# Antibody Fv designs against a Burkholderiales acyl carrier protein

The target is an acyl carrier protein from Burkholderiales.

Target sequence: MSNKERYDQVFEKCFSVQPGVLDEKFVYNCIPAWDSVGHMGLIAALEEEFDIMMDTEDIIEFGSYTVGIEKLKKYGVDISA

Starting Fv, numbered sequentially along each chain: VH: DVQLQESGPSLVKPSQTLSLTCSVTGDSITRGIWSWIRKFPGNRLEYMGFVSRSGLIFYNPSLKSRISITRDTSKNQYYLDLNSVTTEDTATYYCANYRGSYWGQGTLVTVSA VL: DIVLTQSPATLSVTPGNSVSLSCRASQSVGSELHWYQQKSHESPRLLIKYASERVSGIPSRFSGSGSGTDFTLSINSVETEDFGMYFCQQRGVIPPTFGGGTKLEIK

In silico complex, binder last:
């Protein structure tokens, strides 16, 4: 699977959402499941999927689907590839 | 330089809500992570919670049922509400940035009947 | 929550002597351990960030070391202005937590 497919599947599984909603409007608190508890679950799932450990500040600033794509570049994960 | 200033009442009665404002000057609050921290009598510090640059809010679990942190980007202010206070909430309340390089002067809030 | 245990609780020193303050974490915090000084009626002042990085404007007699769970703040040749409270803080695990503090006082 591509990195984008892996990234999208993590979001879909964590929040029980369809791929079509995953865009720049998919942000923290846009659905009830993406609250602080859901956020930490999302981060843990991404760290496991891509075998990375995110800095705490990157975790707390991971505010949207598209911001997350940019954050992952720092950790050697290129979602567009 | 960034400056932080706490404001609000110095005396609150038990069972009421403690409400504080932090005014930030010298930078937009959307460019920082902003915290509430309190120091109890006896020099114990407690990290209460913070708001991220994108507006994510994190609370200390020990306060989760009573605490609310909000911000108003147009006023460059962020806020603390602590509900159902008791005398054990008597403390000096600080606003500070997440990294701890900027602190307000602190405001003593006494909870007393 | 990560518990930070600072020792000793009080440290009495004659100015000119050197001291070390200990902070021990209940689990690893990597290098996300920071040191503050707080004098009476003042706000905390950040001294050392990321275990060992001295903040700009902090005198060179202050230094930090350690990683993981065991951290030390060293003050070489203590000056009278150094007396006060010292706190460690971790931000490697949410929520951030503080140690109980060490009071540095004149002997």

All structures here are modelled, and the effect of each substitution is inferred from those predictions rather than measured.

## Contacts with target Thr56, Glu57 and Ile60

The first design carries VH R99A, in CDR-H3, where the arginine forms a salt bridge with target Glu57. R99A leaves the Fv a weaker predicted binder. The variant has no reliable docked position, but alanine cannot pair with a carboxylate, so the lost charge is the likely cost. The starting Fv remains the parent sequence.

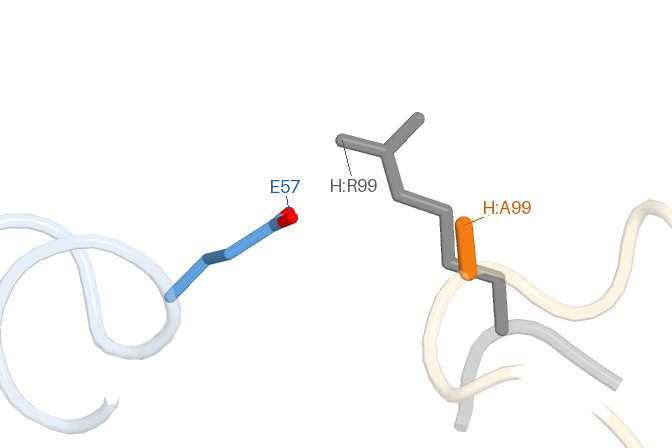
VH R99A beside target Glu57, with the old side chain in gray, the new one in orange and the target in blue. Throughout, dashed lines are the polar contacts of just the one model drawn; only those that persist from model to model count as bonds in the text.

VH S52L changes a CDR-H2 serine that rests against target Ile60 and hydrogen bonds to its backbone. Honestly, the S52L mutant looks like a large step backward in the prediction, and it is dropped. Its placement on the target is uncertain. Leucine has no hydroxyl to offer and is probably too bulky for a position so close to the target's main chain.

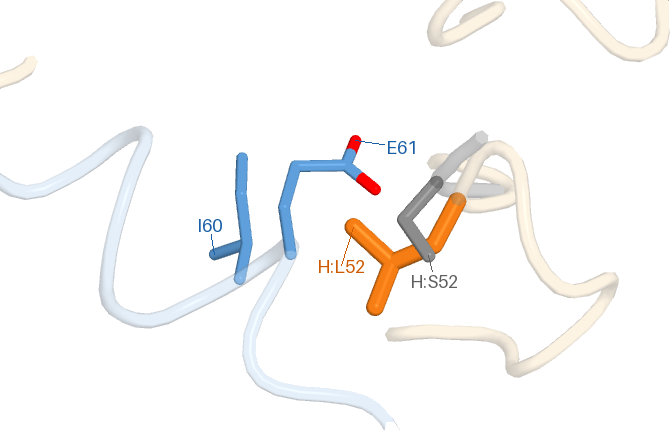
VH S52L laid onto the parent's pose, with target Ile60 and Glu61.

VL I94T alters the CDR-L3 isoleucine that lies against target Thr56. Predicted engagement of the target by the I94T variant wanes sharply, so the isoleucine stays. No dependable binding mode emerges. Threonine keeps the branched shape but is smaller and more polar, which suggests that this position needs nonpolar surface.

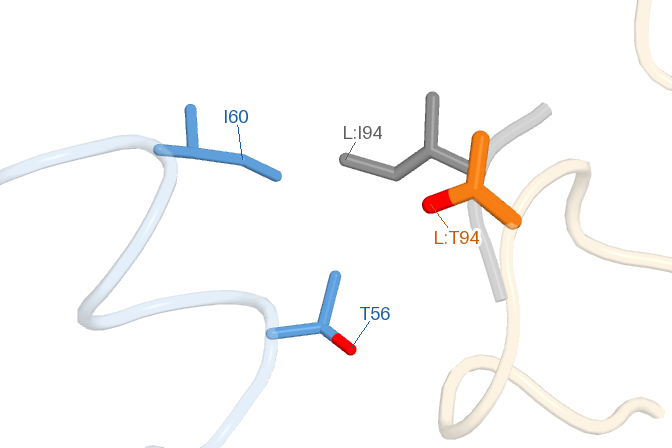
VL I94T with target Thr56 and Ile60.

VH Y98D replaces a CDR-H3 tyrosine that contacts target Ile60. With Y98D applied, modelled binding is greatly reduced, and the parent is kept. The complex is too uncertain to read new contacts from. Aspartate presumably fails twice over, removing a ring from a hydrophobic side chain and bringing negative charge near target Glu57.

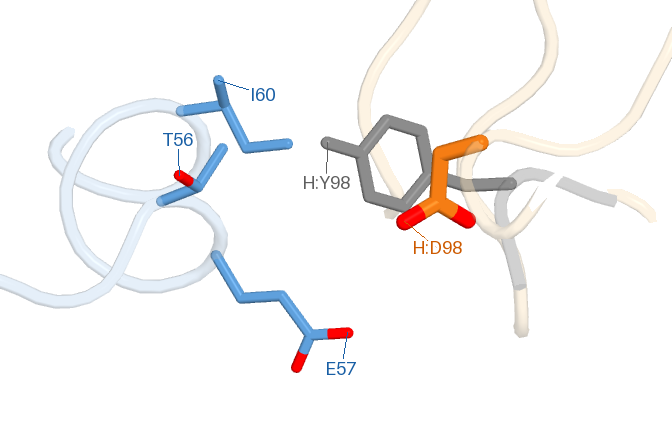
VH Y98D with target Thr56, Glu57 and Ile60.

## CDR-H2 and CDR-H3

The next design pairs VH F58T with VH R99S. The CDR-H2 phenylalanine covers target Met40 and Ile60, while the arginine pairs with target Glu57. Once both are introduced, the predicted interaction weakens drastically, and neither is retained. The Fv finds no convincing position. The drop is larger than for R99A alone, which hints that the lost ring matters, although the two effects cannot be separated.

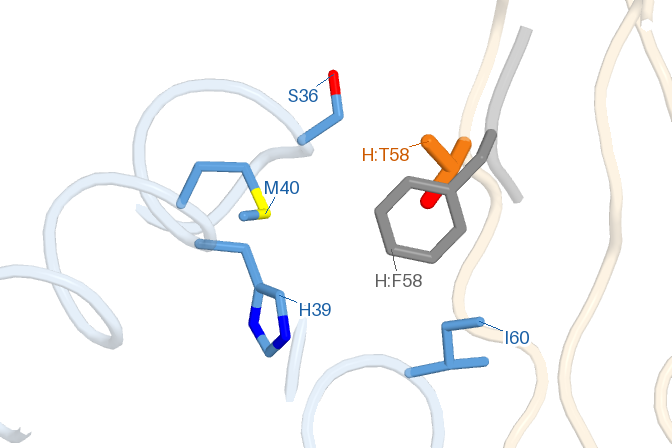
VH F58T with target Ser36, His39, Met40 and Ile60.

VH R53M comes together with VH F58S. VH Arg53, in CDR-H2, lies along target Glu61, making both a salt bridge and a backbone hydrogen bond, and VH Phe58 sits on target Met40 and Ile60. The pair leaves the Fv a much weaker predicted binder and is discarded. No trustworthy pose results. Methionine preserves length without charge and serine gives up the aromatic surface, so either could be responsible.

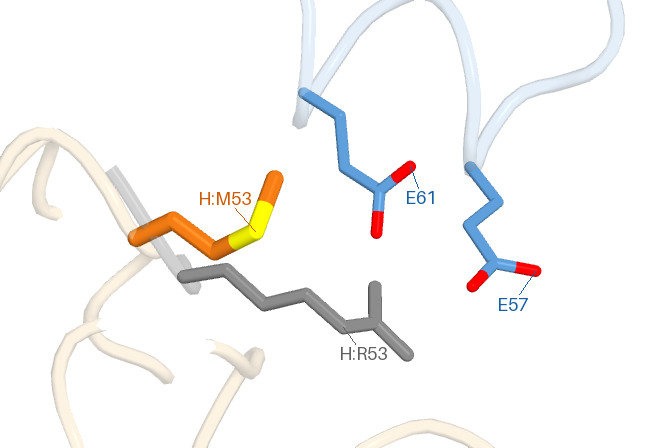
VH R53M with target Glu57 and Glu61.

VH Y98H puts a different ring in place of the tyrosine on target Ile60. Honestly, the Y98H mutant looks like a wash in the prediction, and the parent sequence stands. Histidine still contacts Ile60. Elsewhere, VH Ser52 and VH Leu56 gain contacts with target Glu61, and VH Arg53 bridges to target Glu57. VH Leu56 leaves target His39, and VL Gly92 and VL Ile94 release target Thr56. Set beside Y98D, this suggests that a ring without negative charge is enough here.

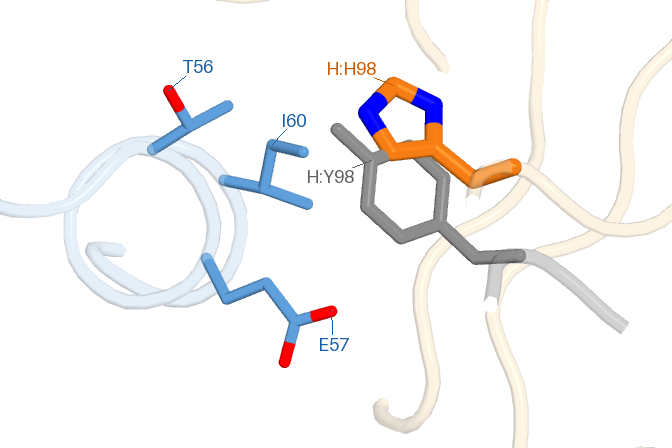
VH Y98H with target Thr56, Glu57 and Ile60.

VH S52H and VH R99N change the serine bonded to the backbone of target Ile60 and the arginine paired with target Glu57. Predicted engagement by this variant falls steeply, and it is set aside. Its docking is unresolved. Histidine may crowd the serine's site, as leucine seemed to, and neutral asparagine cannot make a salt bridge.

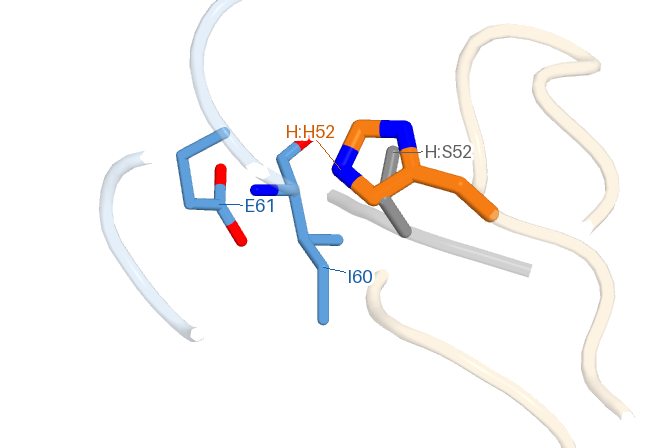
VH S52H with target Ile60 and Glu61.

VH S52R and VH R53F alter adjacent residues that hold target Ile60 and Glu61, respectively. With both applied, binding is expected to be far lower, so the starting Fv is still the parent. Again the model cannot place the Fv with confidence. The loop keeps an arginine, but one position earlier, where there is probably little room, and phenylalanine offers the glutamate no charge.

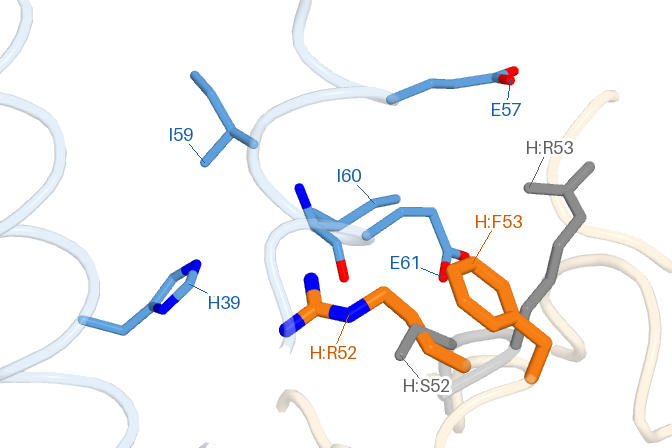
VH S52R and R53F laid onto the parent's pose, with target His39, Glu57, Ile59, Ile60 and Glu61.

## CDR-H1 and the neighbouring loops

VH I33Y is combined with VH I57A. The first isoleucine, in CDR-H1, lies against target Ile60 and Glu61, and the second, in CDR-H2, only grazes target Tyr28 and Ser36. Once these are introduced, the predicted interaction strengthens, and this design becomes the parent sequence.

VH Tyr33 keeps both contacts and adds a hydrogen bond to target Glu61, while the backbone of VH Ala57 bonds to target Tyr28. VH Phe58 also reaches Tyr28, and VH Tyr59 makes a backbone hydrogen bond with target Ser36. VH Arg53 moves its salt bridge from target Glu61 to Glu57 and no longer lies along Glu61, and VH Leu56 loses target His39. A polar ring plausibly suits the boundary between hydrophobic and acidic residues, and alanine may let CDR-H2 settle closer, but neither substitution can be credited alone.

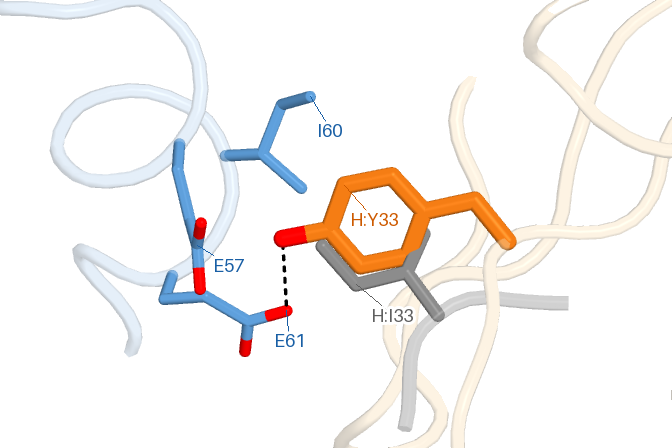
VH I33Y with target Glu57, Ile60 and Glu61.

VH S52P and VH F58Y come next. In the new parent, the serine only brushes target Ile60 and Glu61, while the phenylalanine spans target Tyr28, Ser36, His39 and Ile60. The two substitutions leave the Fv a far weaker predicted binder, and neither goes forward. No credible complex forms in the model. Proline could distort the loop, or the added hydroxyl might not fit where the ring is enclosed.

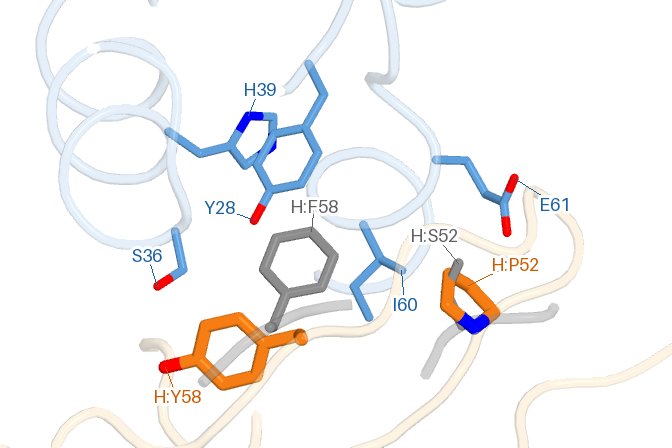
VH S52P and F58Y with target Tyr28, Ser36, His39, Ile60 and Glu61.

VH Y33H exchanges the tyrosine that contacts target Ile60 and hydrogen bonds to target Glu61. Honestly, the Y33H mutant looks like an improvement in the prediction, and it becomes the parent. Histidine still touches both residues but directs its hydrogen bond to target Glu57, and VH Ser52 now bonds to Glu61. The smaller ring seems to allow each glutamate its own partner while keeping Ile60 covered.

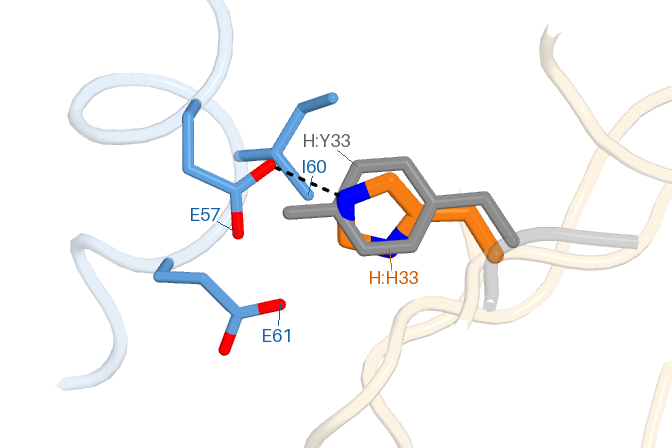
VH Y33H with target Glu57, Ile60 and Glu61.

VH G32N, in CDR-H1, is paired with VL R91S, in CDR-L3. The glycine has no persistent contact with the target, and the arginine by now only skims target Thr56. Predicted engagement by this variant intensifies, and both substitutions join the parent sequence. Neither new residue touches the target consistently, so the contacts do not explain the gain. An indirect effect on loop shape is possible.

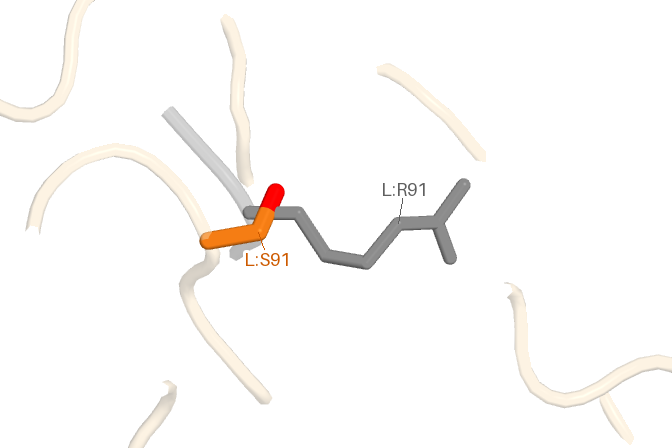
Close-up of VL R91S, with no target residue near enough to be drawn.

## The side facing target Tyr28 and Met40

VH L56Q and VL I94M change the leucine against target Tyr28 and the isoleucine that now lies on target Met40 and Ile60. With both applied, modelled binding is greatly reduced, and the parent is unchanged. Glutamine still meets Tyr28, but methionine keeps only Met40. VH His33 gains contact with target Glu57, while VH Ser52 and VH Arg53 lose their hydrogen bonds to target Glu61 and VH Phe58 slips off Tyr28. Together with I94T, this suggests that isoleucine's compact, nonpolar shape matters, though the more polar glutamine may share the blame.

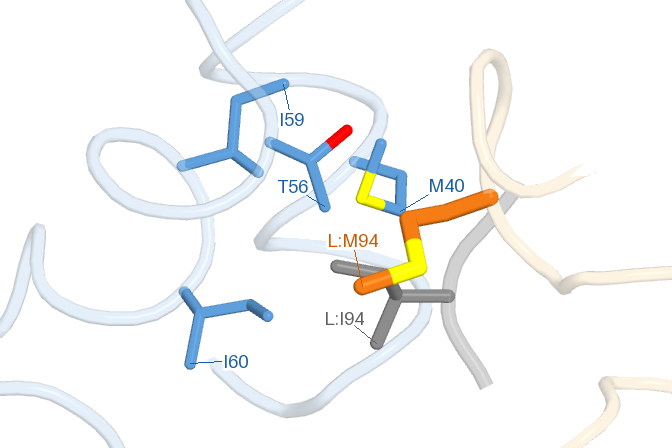
VL I94M with target Met40, Thr56, Ile59 and Ile60.

VH A57V enlarges the alanine whose backbone hydrogen bonds to target Tyr28. Once A57V is introduced, the predicted interaction persists essentially unaltered, and alanine is kept. Valine makes the same bond, and neighbouring VH Leu56 picks up contacts with target Glu61 and Gly63. A main-chain interaction probably explains why either small side chain serves.

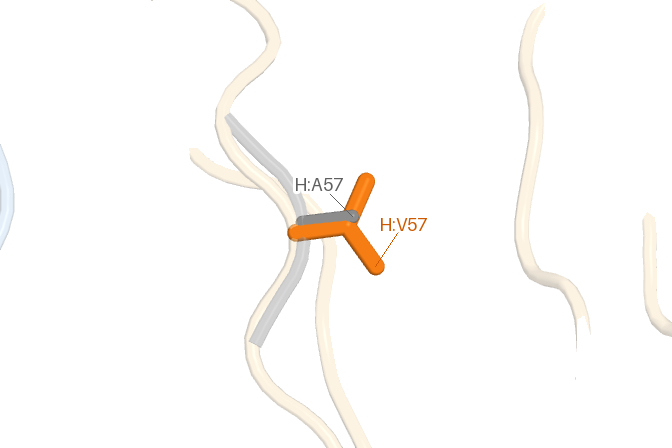
Close-up of VH A57V, with no target residue near enough to be drawn.

## What the target wants from a binder

The best design overall carries VH G32N, I33H and I57A with VL R91S. It is predicted to bind far better than the starting Fv, with moderate confidence in the modelled interface.

Final sequence: VH: DVQLQESGPSLVKPSQTLSLTCSVTGDSITRNHWSWIRKFPGNRLEYMGFVSRSGLAFYNPSLKSRISITRDTSKNQYYLDLNSVTTEDTATYYCANYRGSYWGQGTLVTVSA VL: DIVLTQSPATLSVTPGNSVSLSCRASQSVGSELHWYQQKSHESPRLLIKYASERVSGIPSRFSGSGSGTDFTLSINSVETEDFGMYFCQQSGVIPPTFGGGTKLEIK

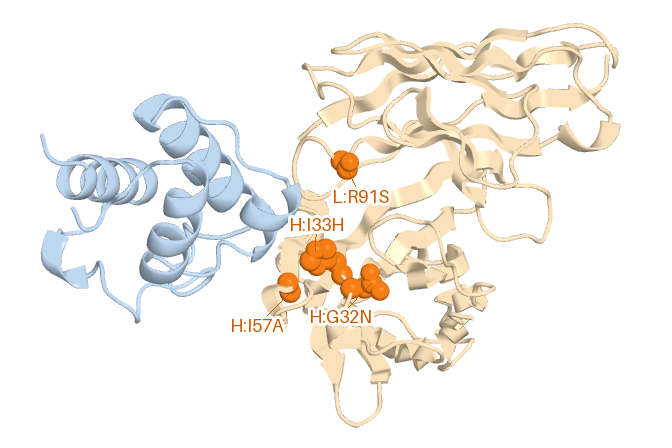
The final complex, with the target in pale blue, the Fv in pale orange and side chains that differ from the start as orange spheres.

The predictions favor a nonpolar and aromatic enclosure around target Ile60, supplied by VH His33, Phe50, Phe58 and Tyr98 and by VL Ile94. VH position 98 accepts tyrosine or histidine, while VL position 94, which also covers target Met40, does best with isoleucine. Every design that changes VH Phe58 fares badly, though always with a second substitution present.

Beside that patch, target Glu57 and Glu61 call for hydrogen bond donors and positive charge. Histidine is the preferred residue tried at VH 33, with small serines at VH 52 and 54 and arginine at VH 53. VH Arg99 is worth keeping, since its removal hurts the starting Fv, although it is not among the final contacts.

Further along, VH Leu56 lies on target Tyr28, VH positions 57 and 59 make backbone hydrogen bonds with target Tyr28 and Ser36, and framework residues VH Pro61 and Lys64 meet target Val37 and Asp35. Alanine and valine do equally well at VH 57. The predictions argue against bulk or proline at VH 52, negative charge at VH 98, loss of the arginines facing the glutamates, and small polar replacements for the side chains around target Ile60.